A protein surface that mixes exposed acidic side chains with small hydrophobic patches sets a binder two tasks: replacing the water around the charges and fitting closely against the nonpolar groups. Here that surface belongs to a DUF7674 domain-containing protein from Sphingobacterium, and the binder is an antibody Fv. Binding has not been measured; every structure and outcome below is a computed prediction.

Target: MKNKDLFIADLIRIFPNLEEEILDEDYSFSITLQMGSLKRYIQKAIDDDNSDLFDAVVAFLNENLPLVDKKVQNTIFISFLEKLDFSGTPKFKQKLVGTLRRAHGYWKLHDRKKIPG

Starting binder: VH: EVQLLESGGGLVQPGGSLRLSCAASGFTLMTFNMSWVRQAPGKGLEWVSSINVFIDSTYYADSVKGRFTISRDNSKNTLYLQMNSLRAEDTAVYYCAREPGYSKDKEIGTPVWGQGTTVTVSS VL: QAVLTQPASLSASPGASASLTCTLRSGILGSRKFIYWYQQKPGSPPQYLLRYTSDSYKQQGSGVPSRFSGSKDASANAGILLISGLQSEDEADYYCMIRRSERRVFGGGTKLTVL

Co-folded model of the target and the binder:
Amino acid sequence: MKNKDLFIADLIRIFPNLEEEILDEDYSFSITLQMGSLKRYIQKAIDDDNSDLFDAVVAFLNENLPLVDKKVQNTIFISFLEKLDFSGTPKFKQKLVGTLRRAHGYWKLHDRKKIPG
Amino acid sequence: EVQLLESGGGLVQPGGSLRLSCAASGFTLMTFNMSWVRQAPGKGLEWVSSINVFIDSTYYADSVKGRFTISRDNSKNTLYLQMNSLRAEDTAVYYCAREPGYSKDKEIGTPVWGQGTTVTVSS
Amino acid sequence: QAVLTQPASLSASPGASASLTCTLRSGILGSRKFIYWYQQKPGSPPQYLLRYTSDSYKQQGSGVPSRFSGSKDASANAGILLISGLQSEDEADYYCMIRRSERRVFGGGTKLTVL
Repeated sequence: MKNKDLFIADLIRIFPNLEEEILDEDYSFSITLQMGSLKRYIQKAIDDDNSDLFDAVVAFLNENLPLVDKKVQNTIFISFLEKLDFSGTPKFKQKLVGTLRRAHGYWKLHDRKKIPG
Repeated sequence: EVQLLESGGGLVQPGGSLRLSCAASGFTLMTFNMSWVRQAPGKGLEWVSSINVFIDSTYYADSVKGRFTISRDNSKNTLYLQMNSLRAEDTAVYYCAREPGYSKDKEIGTPVWGQGTTVTVSS
Repeated sequence: QAVLTQPASLSASPGASASLTCTLRSGILGSRKFIYWYQQKPGSPPQYLLRYTSDSYKQQGSGVPSRFSGSKDASANAGILLISGLQSEDEADYYCMIRRSERRVFGGGTKLTVL
């Protein structure tokens, strides 16, 4: 199982422009704050119609979801997925695939306090 | 396959202007932070300007503030440096540089430099 | 003084190791700074070698031999580029760089001579 540190190391390797903020002392103690940084990054991709970057972040998260521990997994759903705003570029909703798509649809249909799995 | 190709250098008199271009190929410019870095003859590397694509901000070395403007045209996949009020001390090879970022063909987008374009400011 | 300081020159024999230092100015905390390293041969543009902040957060450039490695000396507030098994082709100028408040700052460069 990947813990927070292994997950963040892989994230920075693939998206190195995040390295300064994610490793900053104010962020590095909290996976929740670090996922907020990733959320802002992908939110800019959504707002700017940058499908290549959006698809890359989604693929990375889907590949890692079965590998990470439950704490990291829950933070991906609560601090990242729930916070995404597709209103500026609604077509990007349909680009969610795999586990992220199922979790996003389930969250919308069910009580936000309960996520299957 | 990933390439940066600078153009627009030349000989210009003090007070003149030039516009440098940096054509990017093999990657999408809009997803990478980009810089201009110059090297005067026989000297080291000096950062000139950067564009941060994620907050839409531009930054300049103190020596060029107010005279140089970095910009991009994403539809042409091209970075620009407008240089006005040129001085003899601006004489250098100007490099376009890509900062680290995501790359679709490789999951690791490493820094890449162009071949440079020479600017000579002389009477 | 200068934000980054590098010795102007360094000489070493083929097969030996060279340790190139990049010292950050007093008042700049180097513990979380990525230090970038570039190689430049005469007549050529700089080429990316690697970046390093810790053994957990580092990245080697594509095609850069493993004999090039990064480290830090915390007591000296310095980054280090280690080149082991020196070859004649390693003769070049080496620059370090950091990001600082959206600025990029280069060291003055070290000319490595392989004798």

Binder residues carry H: for the heavy chain or L: for the light chain, and target residues have no prefix. Numbering runs sequentially along each chain. Each trial modifies the parent, the best design so far, and its swaps carry forward only if they improve on it.

## Trial 1: H:I108W and L:R51H

H:I108 in CDR-H3 has no consistent target contact, while framework residue L:R51 rests against E19 and forms a salt bridge with it. A colleague expects these swaps to weaken binding. Do they?

Yes, predicted binding is weaker, and the variant has no reliable pose. Losing the charge pair with E19 is a plausible cause, but its effect cannot be separated from that of the bulky tryptophan.

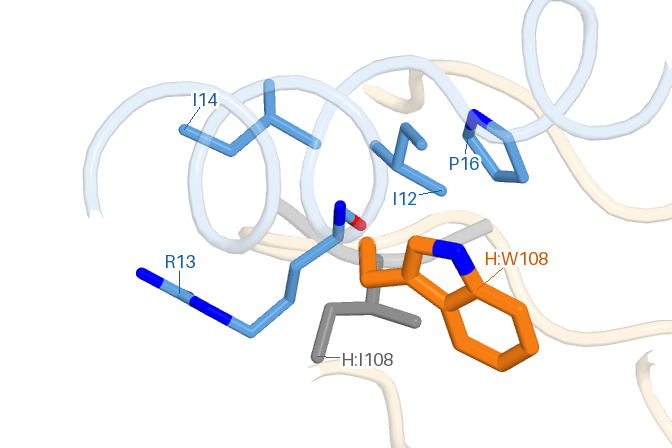
H:I108W, with the old side chain gray, the new one orange, and target residues I12, R13, I14 and P16 blue. These views use one predicted model apiece and draw its polar contacts as dashes; the text counts only contacts that most of the models share.

## Trial 2: H:T31N and H:F54D

H:T31 in CDR-H1 grazes N50, and H:F54 in CDR-H2 lies against N17 and Y41. Can you tell whether these swaps damage the interface?

Yes, binding is predicted to suffer badly, and no dependable complex emerges. Aspartate cannot supply the broad packing surface of a phenyl ring, which may explain the loss, although H:T31N could contribute.

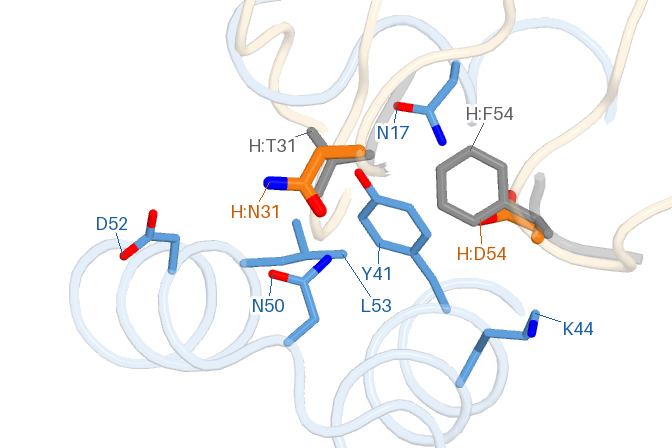
H:F54D and H:T31N, with target residues N17, Y41, K44 and N50.

## Trial 3: L:E102K

L:E102 in CDR-L3 makes no lasting contact with the target. Is reversing its charge bad news for binding?

No, good news: predicted binding rises, and L:E102K joins the parent. The lysine only brushes E20, but H:Y59 now packs against E20 and hydrogen-bonds to it. The gain comes despite H:E99 approaching the like-charged E20, H:D56 losing its salt bridge to K44, and L:F34 leaving L23. Replacing a negative charge probably eases repulsion from this acidic stretch.

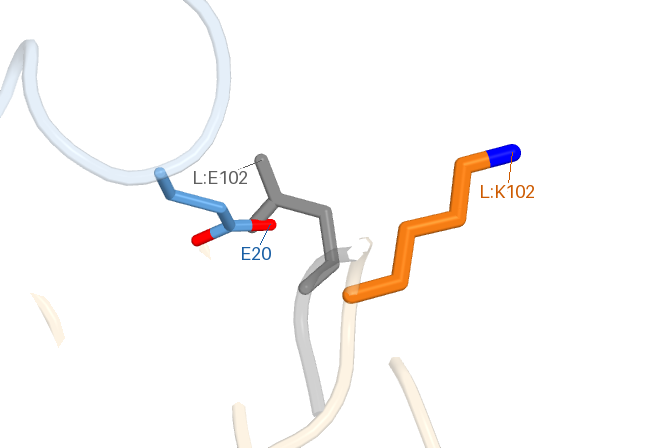
L:E102K, with target residue E20.

## Trial 4: H:G101P and L:S101R

H:G101 in CDR-H3 lightly touches P16 and N17, and L:S101 in CDR-L3 hydrogen-bonds to D24. Would this variant bind more weakly than the parent, or more strongly?

Far more weakly, the prediction says, and its placement is uncertain. Proline may distort the heavy-chain loop, or arginine may be too long for the serine's site; the pair does not tell us which.

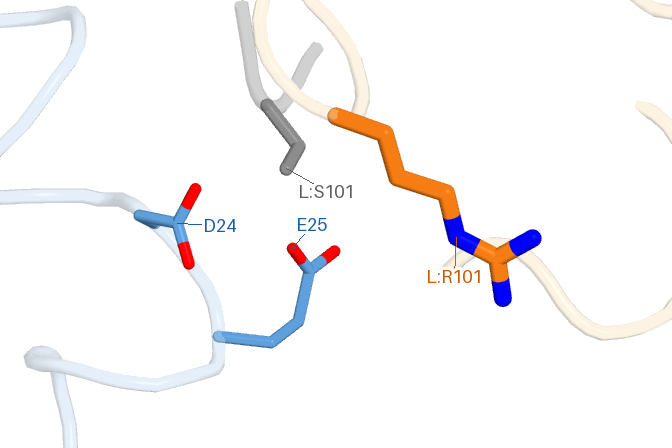
L:S101R, with target residues D24 and E25.

## Trial 5: H:Y102M

H:Y102 in CDR-H3 nestles against F15, L53 and A56 and makes a backbone hydrogen bond with N17. Is it true, as a colleague suspects, that methionine serves less well?

Yes, modelled binding falls sharply, leaving no trustworthy pose. Methionine is hydrophobic but flexible, so this patch probably needs the flat, rigid shape of a ring as well.

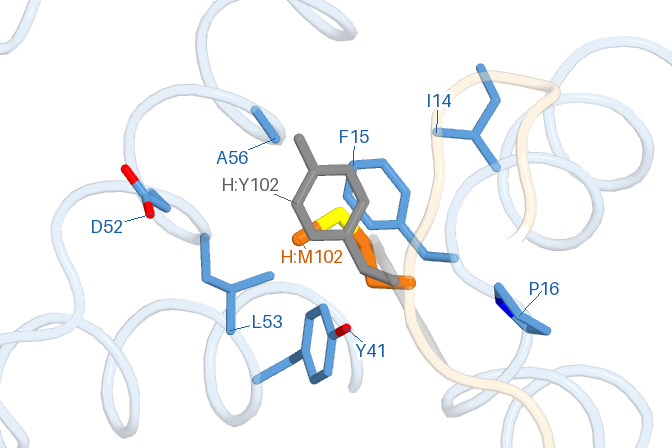
H:Y102M, with target residues I14, F15, L53 and A56.

## Trial 6: H:N33H

H:N33 in CDR-H1 is in marginal contact with N17 and E20. Would you expect histidine to harm the interface?

Yes, computed binding suffers. Histidine packs against N17, but the binder shifts. The light chain gains packing at E19 and L23, while H:F54 leaves K44 and H:Y59 loses its hold on E20. The larger side chain seems to make room for itself at its neighbours' expense.

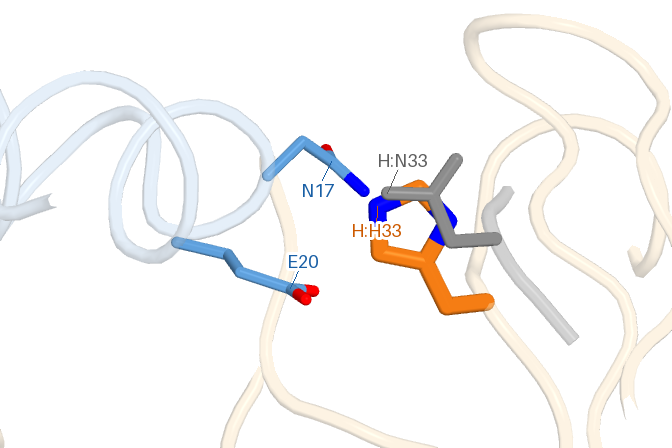
H:N33H, with target residues N17 and E20.

## Trial 7: H:N52G

H:N52 in CDR-H2 hydrogen-bonds to E20. Does glycine here spell trouble?

Yes, predicted binding drops steeply, with no convincing pose. Glycine removes the amide that can donate a hydrogen bond to the carboxylate, and it may also loosen the loop.

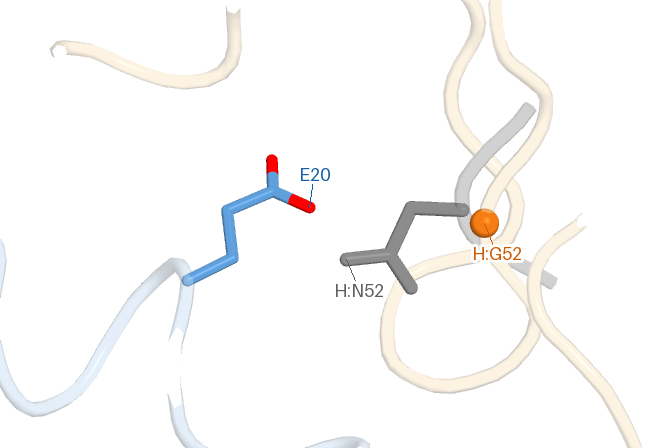
H:N52G, with target residue E20.

## Trial 8: H:G101Y

H:G101 just reaches P16 and N17. With tyrosine in its place, is binding weaker or stronger?

Much weaker, by prediction, and the binder cannot be placed reliably. A light contact need not mean spare room: glycine may let CDR-H3 approach closely or adopt a bend that other residues resist.

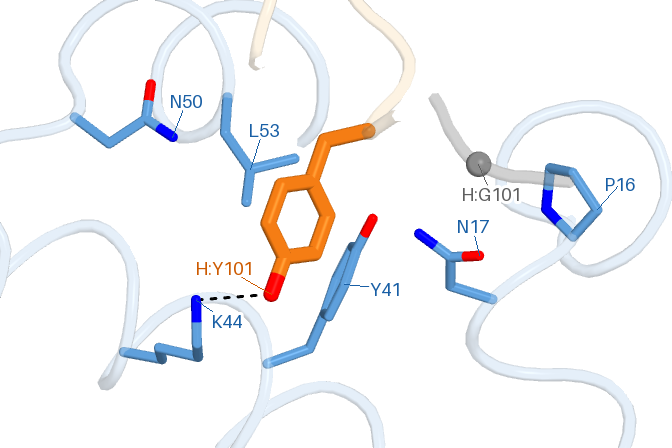
H:G101Y, with target residues P16, N17, Y41 and L53.

## Trial 9: L:Y36R

L:Y36 in CDR-L1 both packs against E19 and hydrogen-bonds to it. A colleague thinks arginine will bind more poorly. Do you agree?

The prediction does: binding weakens. Arginine forms a salt bridge with E19, the H:D56 bridge to K44 returns, and light-chain packing grows at E20 and L23. However, H:Y59 loses E20 and L:R51 loses its hydrogen bond to the R13 backbone. The new charge pairs apparently do not repay the loss of the ring and these bonds.

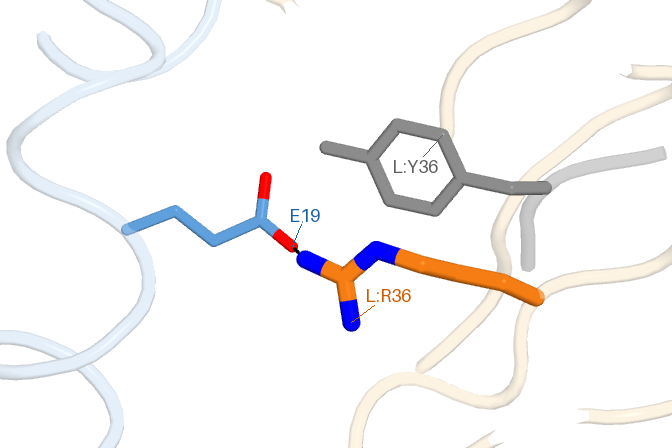
L:Y36R, with target residue E19.

## Trial 10: L:K102R

L:K102 sits at the edge of contact with E20. Can you say whether arginine damages the interface?

No damage is predicted: binding holds about level, so the parent keeps lysine. Arginine makes a salt bridge with E21, a backbone hydrogen bond with D24 and a hydrogen bond with Y27. Since these bring no clear gain, the charge here may matter more than the particular contacts.

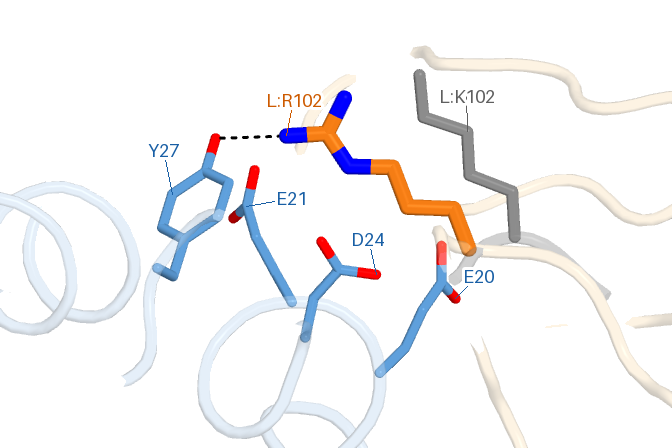
L:K102R, with target residues E20, E21, D24 and Y27.

## Trial 11: L:R99H

L:R99 in CDR-L3 lies against E19, forms a salt bridge with it and hydrogen-bonds to the P16 backbone. Plainly put, is histidine bad for binding?

No, modelled binding improves, and the parent takes up L:R99H. Histidine keeps only the packing against E19, while H:P100 gains a backbone hydrogen bond with N17 and L:Y57 bonds to the backbone of target residue L6. The local contacts do not explain the gain, though the surrounding loops may settle more favorably.

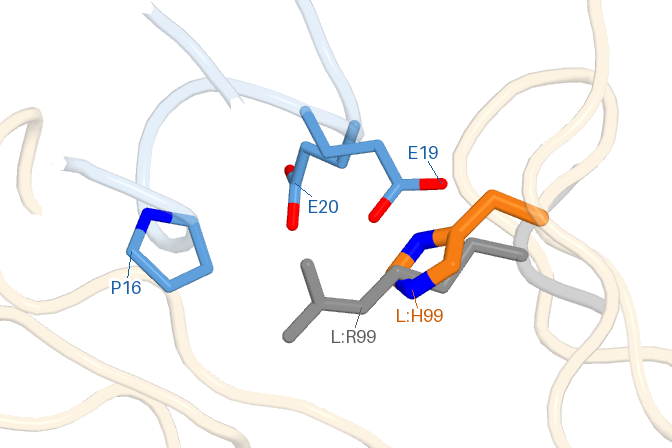
L:R99H, with target residues P16, E19 and E20.

## Trial 12: H:G101L

In the new parent, H:G101 still skims P16 and N17. Would leucine loosen binding or tighten it?

It is predicted to loosen it greatly, and no pose is well supported. An aliphatic side chain fares like the aromatic one, again suggesting a limit on space or backbone shape.

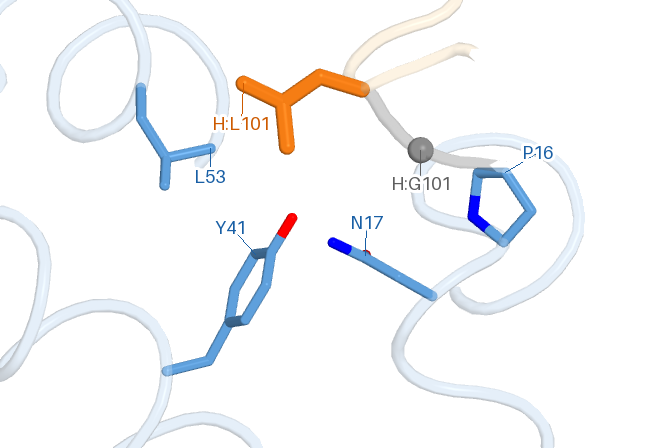
H:G101L, with target residues P16, N17, Y41 and L53.

## Trial 13: H:Y102R and H:I108L

H:Y102 covers F15, L53 and A56, whereas H:I108 has no regular partner on the target. Should you believe a colleague who expects poorer binding from these swaps?

Yes, computed binding is far poorer, with no credible complex. Putting a charge against a hydrophobic patch is the likelier cause, given this tyrosine's sensitivity in trial 5, but H:I108L is not tested alone.

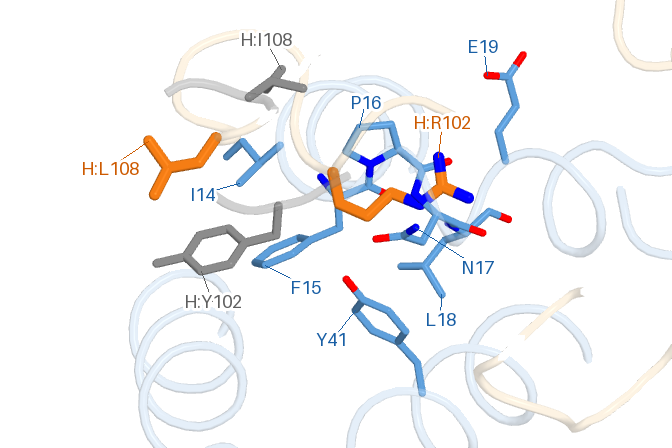
H:Y102R and H:I108L, with target residues I14, F15, P16 and N17.

## Trial 14: H:Y102F and L:K102L

H:Y102 rests on F15, L53 and A56, and L:K102 grazes E20, E21, D24 and Y27. Does making both less polar hurt the interface?

Yes, predicted binding declines. Phenylalanine keeps the hydrophobic contacts, adding D52 and a backbone hydrogen bond with N17, and leucine packs against E20. Elsewhere, H:T31 gains a hydrogen bond while H:Y59, H:P100 and L:R51 lose theirs. Removing the positive charge may be the cost, but the missing tyrosine hydroxyl could also matter.

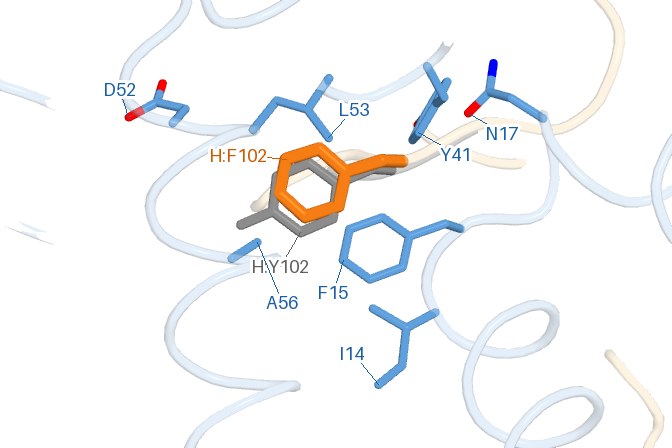
H:Y102F, with target residues F15, N17, D52, L53 and A56.

## Trial 15: L:R32H

L:R32 in CDR-L1 forms a salt bridge with D5. Is histidine bad news here?

No, the news is neutral: predicted binding is about the same, and the parent stays. Histidine leans on D5 and A9, and L:F34 gains a backbone hydrogen bond with E19. Either these contacts compensate or the salt bridge contributes little.

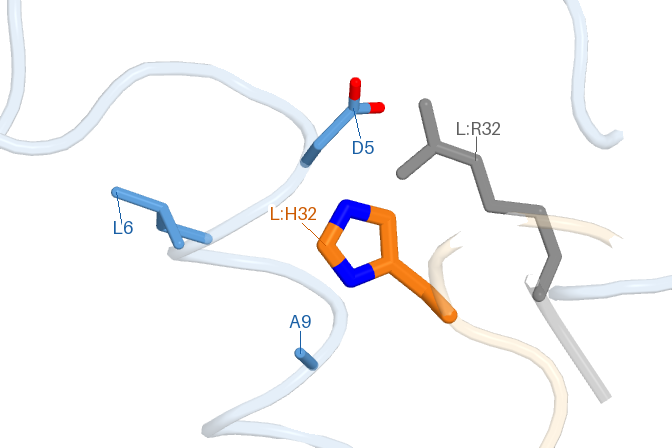
L:R32H, with target residues D5, L6 and A9.

## Trial 16: L:F34V and L:H99R

L:F34 in CDR-L1 packs against I12 and E19, and L:H99 also touches E19. Would this variant bind more weakly or more strongly?

More strongly, according to the prediction, and both swaps are kept. Valine packs against E19, while the restored arginine forms a salt bridge with E19 and lies against E20. H:Y102 reaches I14, and H:T31 and L:S56 take over hydrogen bonding to N17 and R13 from H:P100 and L:R51.

This design differs from that of trial 3 only by L:F34V and ranks above it, so valine helps when arginine is present, perhaps by relieving crowding around E19. Valine with histidine is untested.

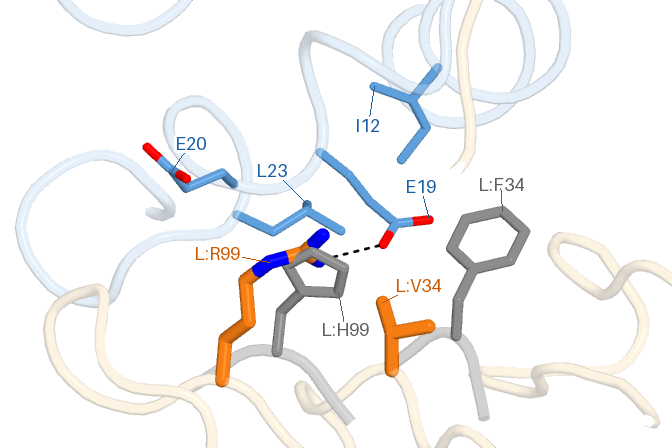
L:F34V and L:H99R, with target residues I12, E19, E20 and L23.

## Trial 17: H:G101T

H:G101 makes only glancing contact with P16 and N17. A colleague thinks threonine will weaken binding. Is that so?

Yes, and by a wide predicted margin. Threonine hydrogen-bonds to N17, but H:T31 loses its own bond there, H:M30 leaves D48 and H:F54 leaves K44. Even a modest side chain seems to disturb the seating of the heavy chain.

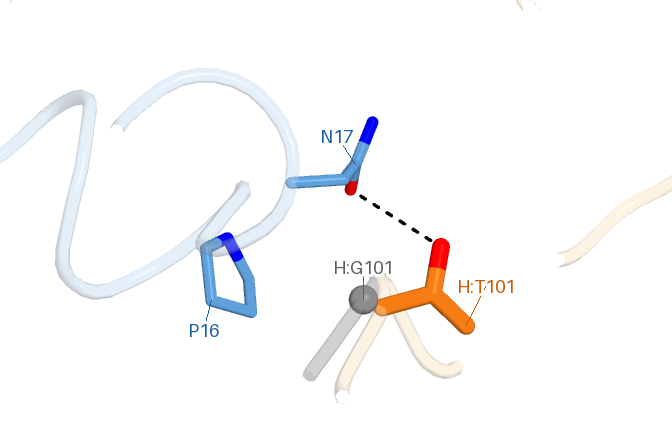
H:G101T, with target residues P16 and N17.

## What the target wants

The best design is that of trial 16, which is predicted to bind far better than the start. It carries L:E102K and L:F34V, with L:R99 back to its starting identity.

Final binder: VH: EVQLLESGGGLVQPGGSLRLSCAASGFTLMTFNMSWVRQAPGKGLEWVSSINVFIDSTYYADSVKGRFTISRDNSKNTLYLQMNSLRAEDTAVYYCAREPGYSKDKEIGTPVWGQGTTVTVSS VL: QAVLTQPASLSASPGASASLTCTLRSGILGSRKVIYWYQQKPGSPPQYLLRYTSDSYKQQGSGVPSRFSGSKDASANAGILLISGLQSEDEADYYCMIRRSKRRVFGGGTKLTVL

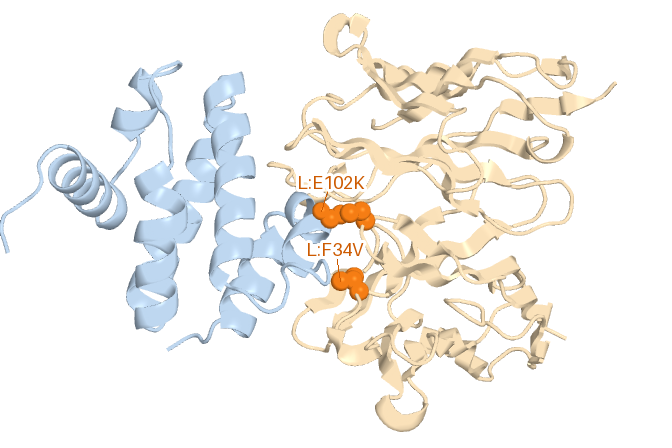
The final complex, with the target pale blue, the binder pale orange, and the side chains changed by L:F34V and L:E102K as orange spheres.

The predictions favor hydrogen-bond donors and well-placed positive charges along the acidic stretch. E19 is held by L:Y36, L:R51, L:Y57 and L:R99, with the compact L:V34 alongside. E20 is met by H:N52, H:Y59 and L:R104, and lysine or arginine suits nearby L:102 better than glutamate.

They also favor aromatic rings on the heavy chain: H:Y102 against I14, F15, L53 and A56 and, on less direct evidence, H:F54 against N17, Y41 and K44. H:101 is best left as glycine, since every variant that replaces it ranks far lower.

The changes to avoid are added bulk at H:101 or H:33, loss of the ring at H:102, and removal of the H:N52 side chain. An extra salt bridge is no guarantee of a predicted gain either: arginine forms one at both L:36 and L:102, yet does worse than tyrosine at the first and only matches lysine at the second.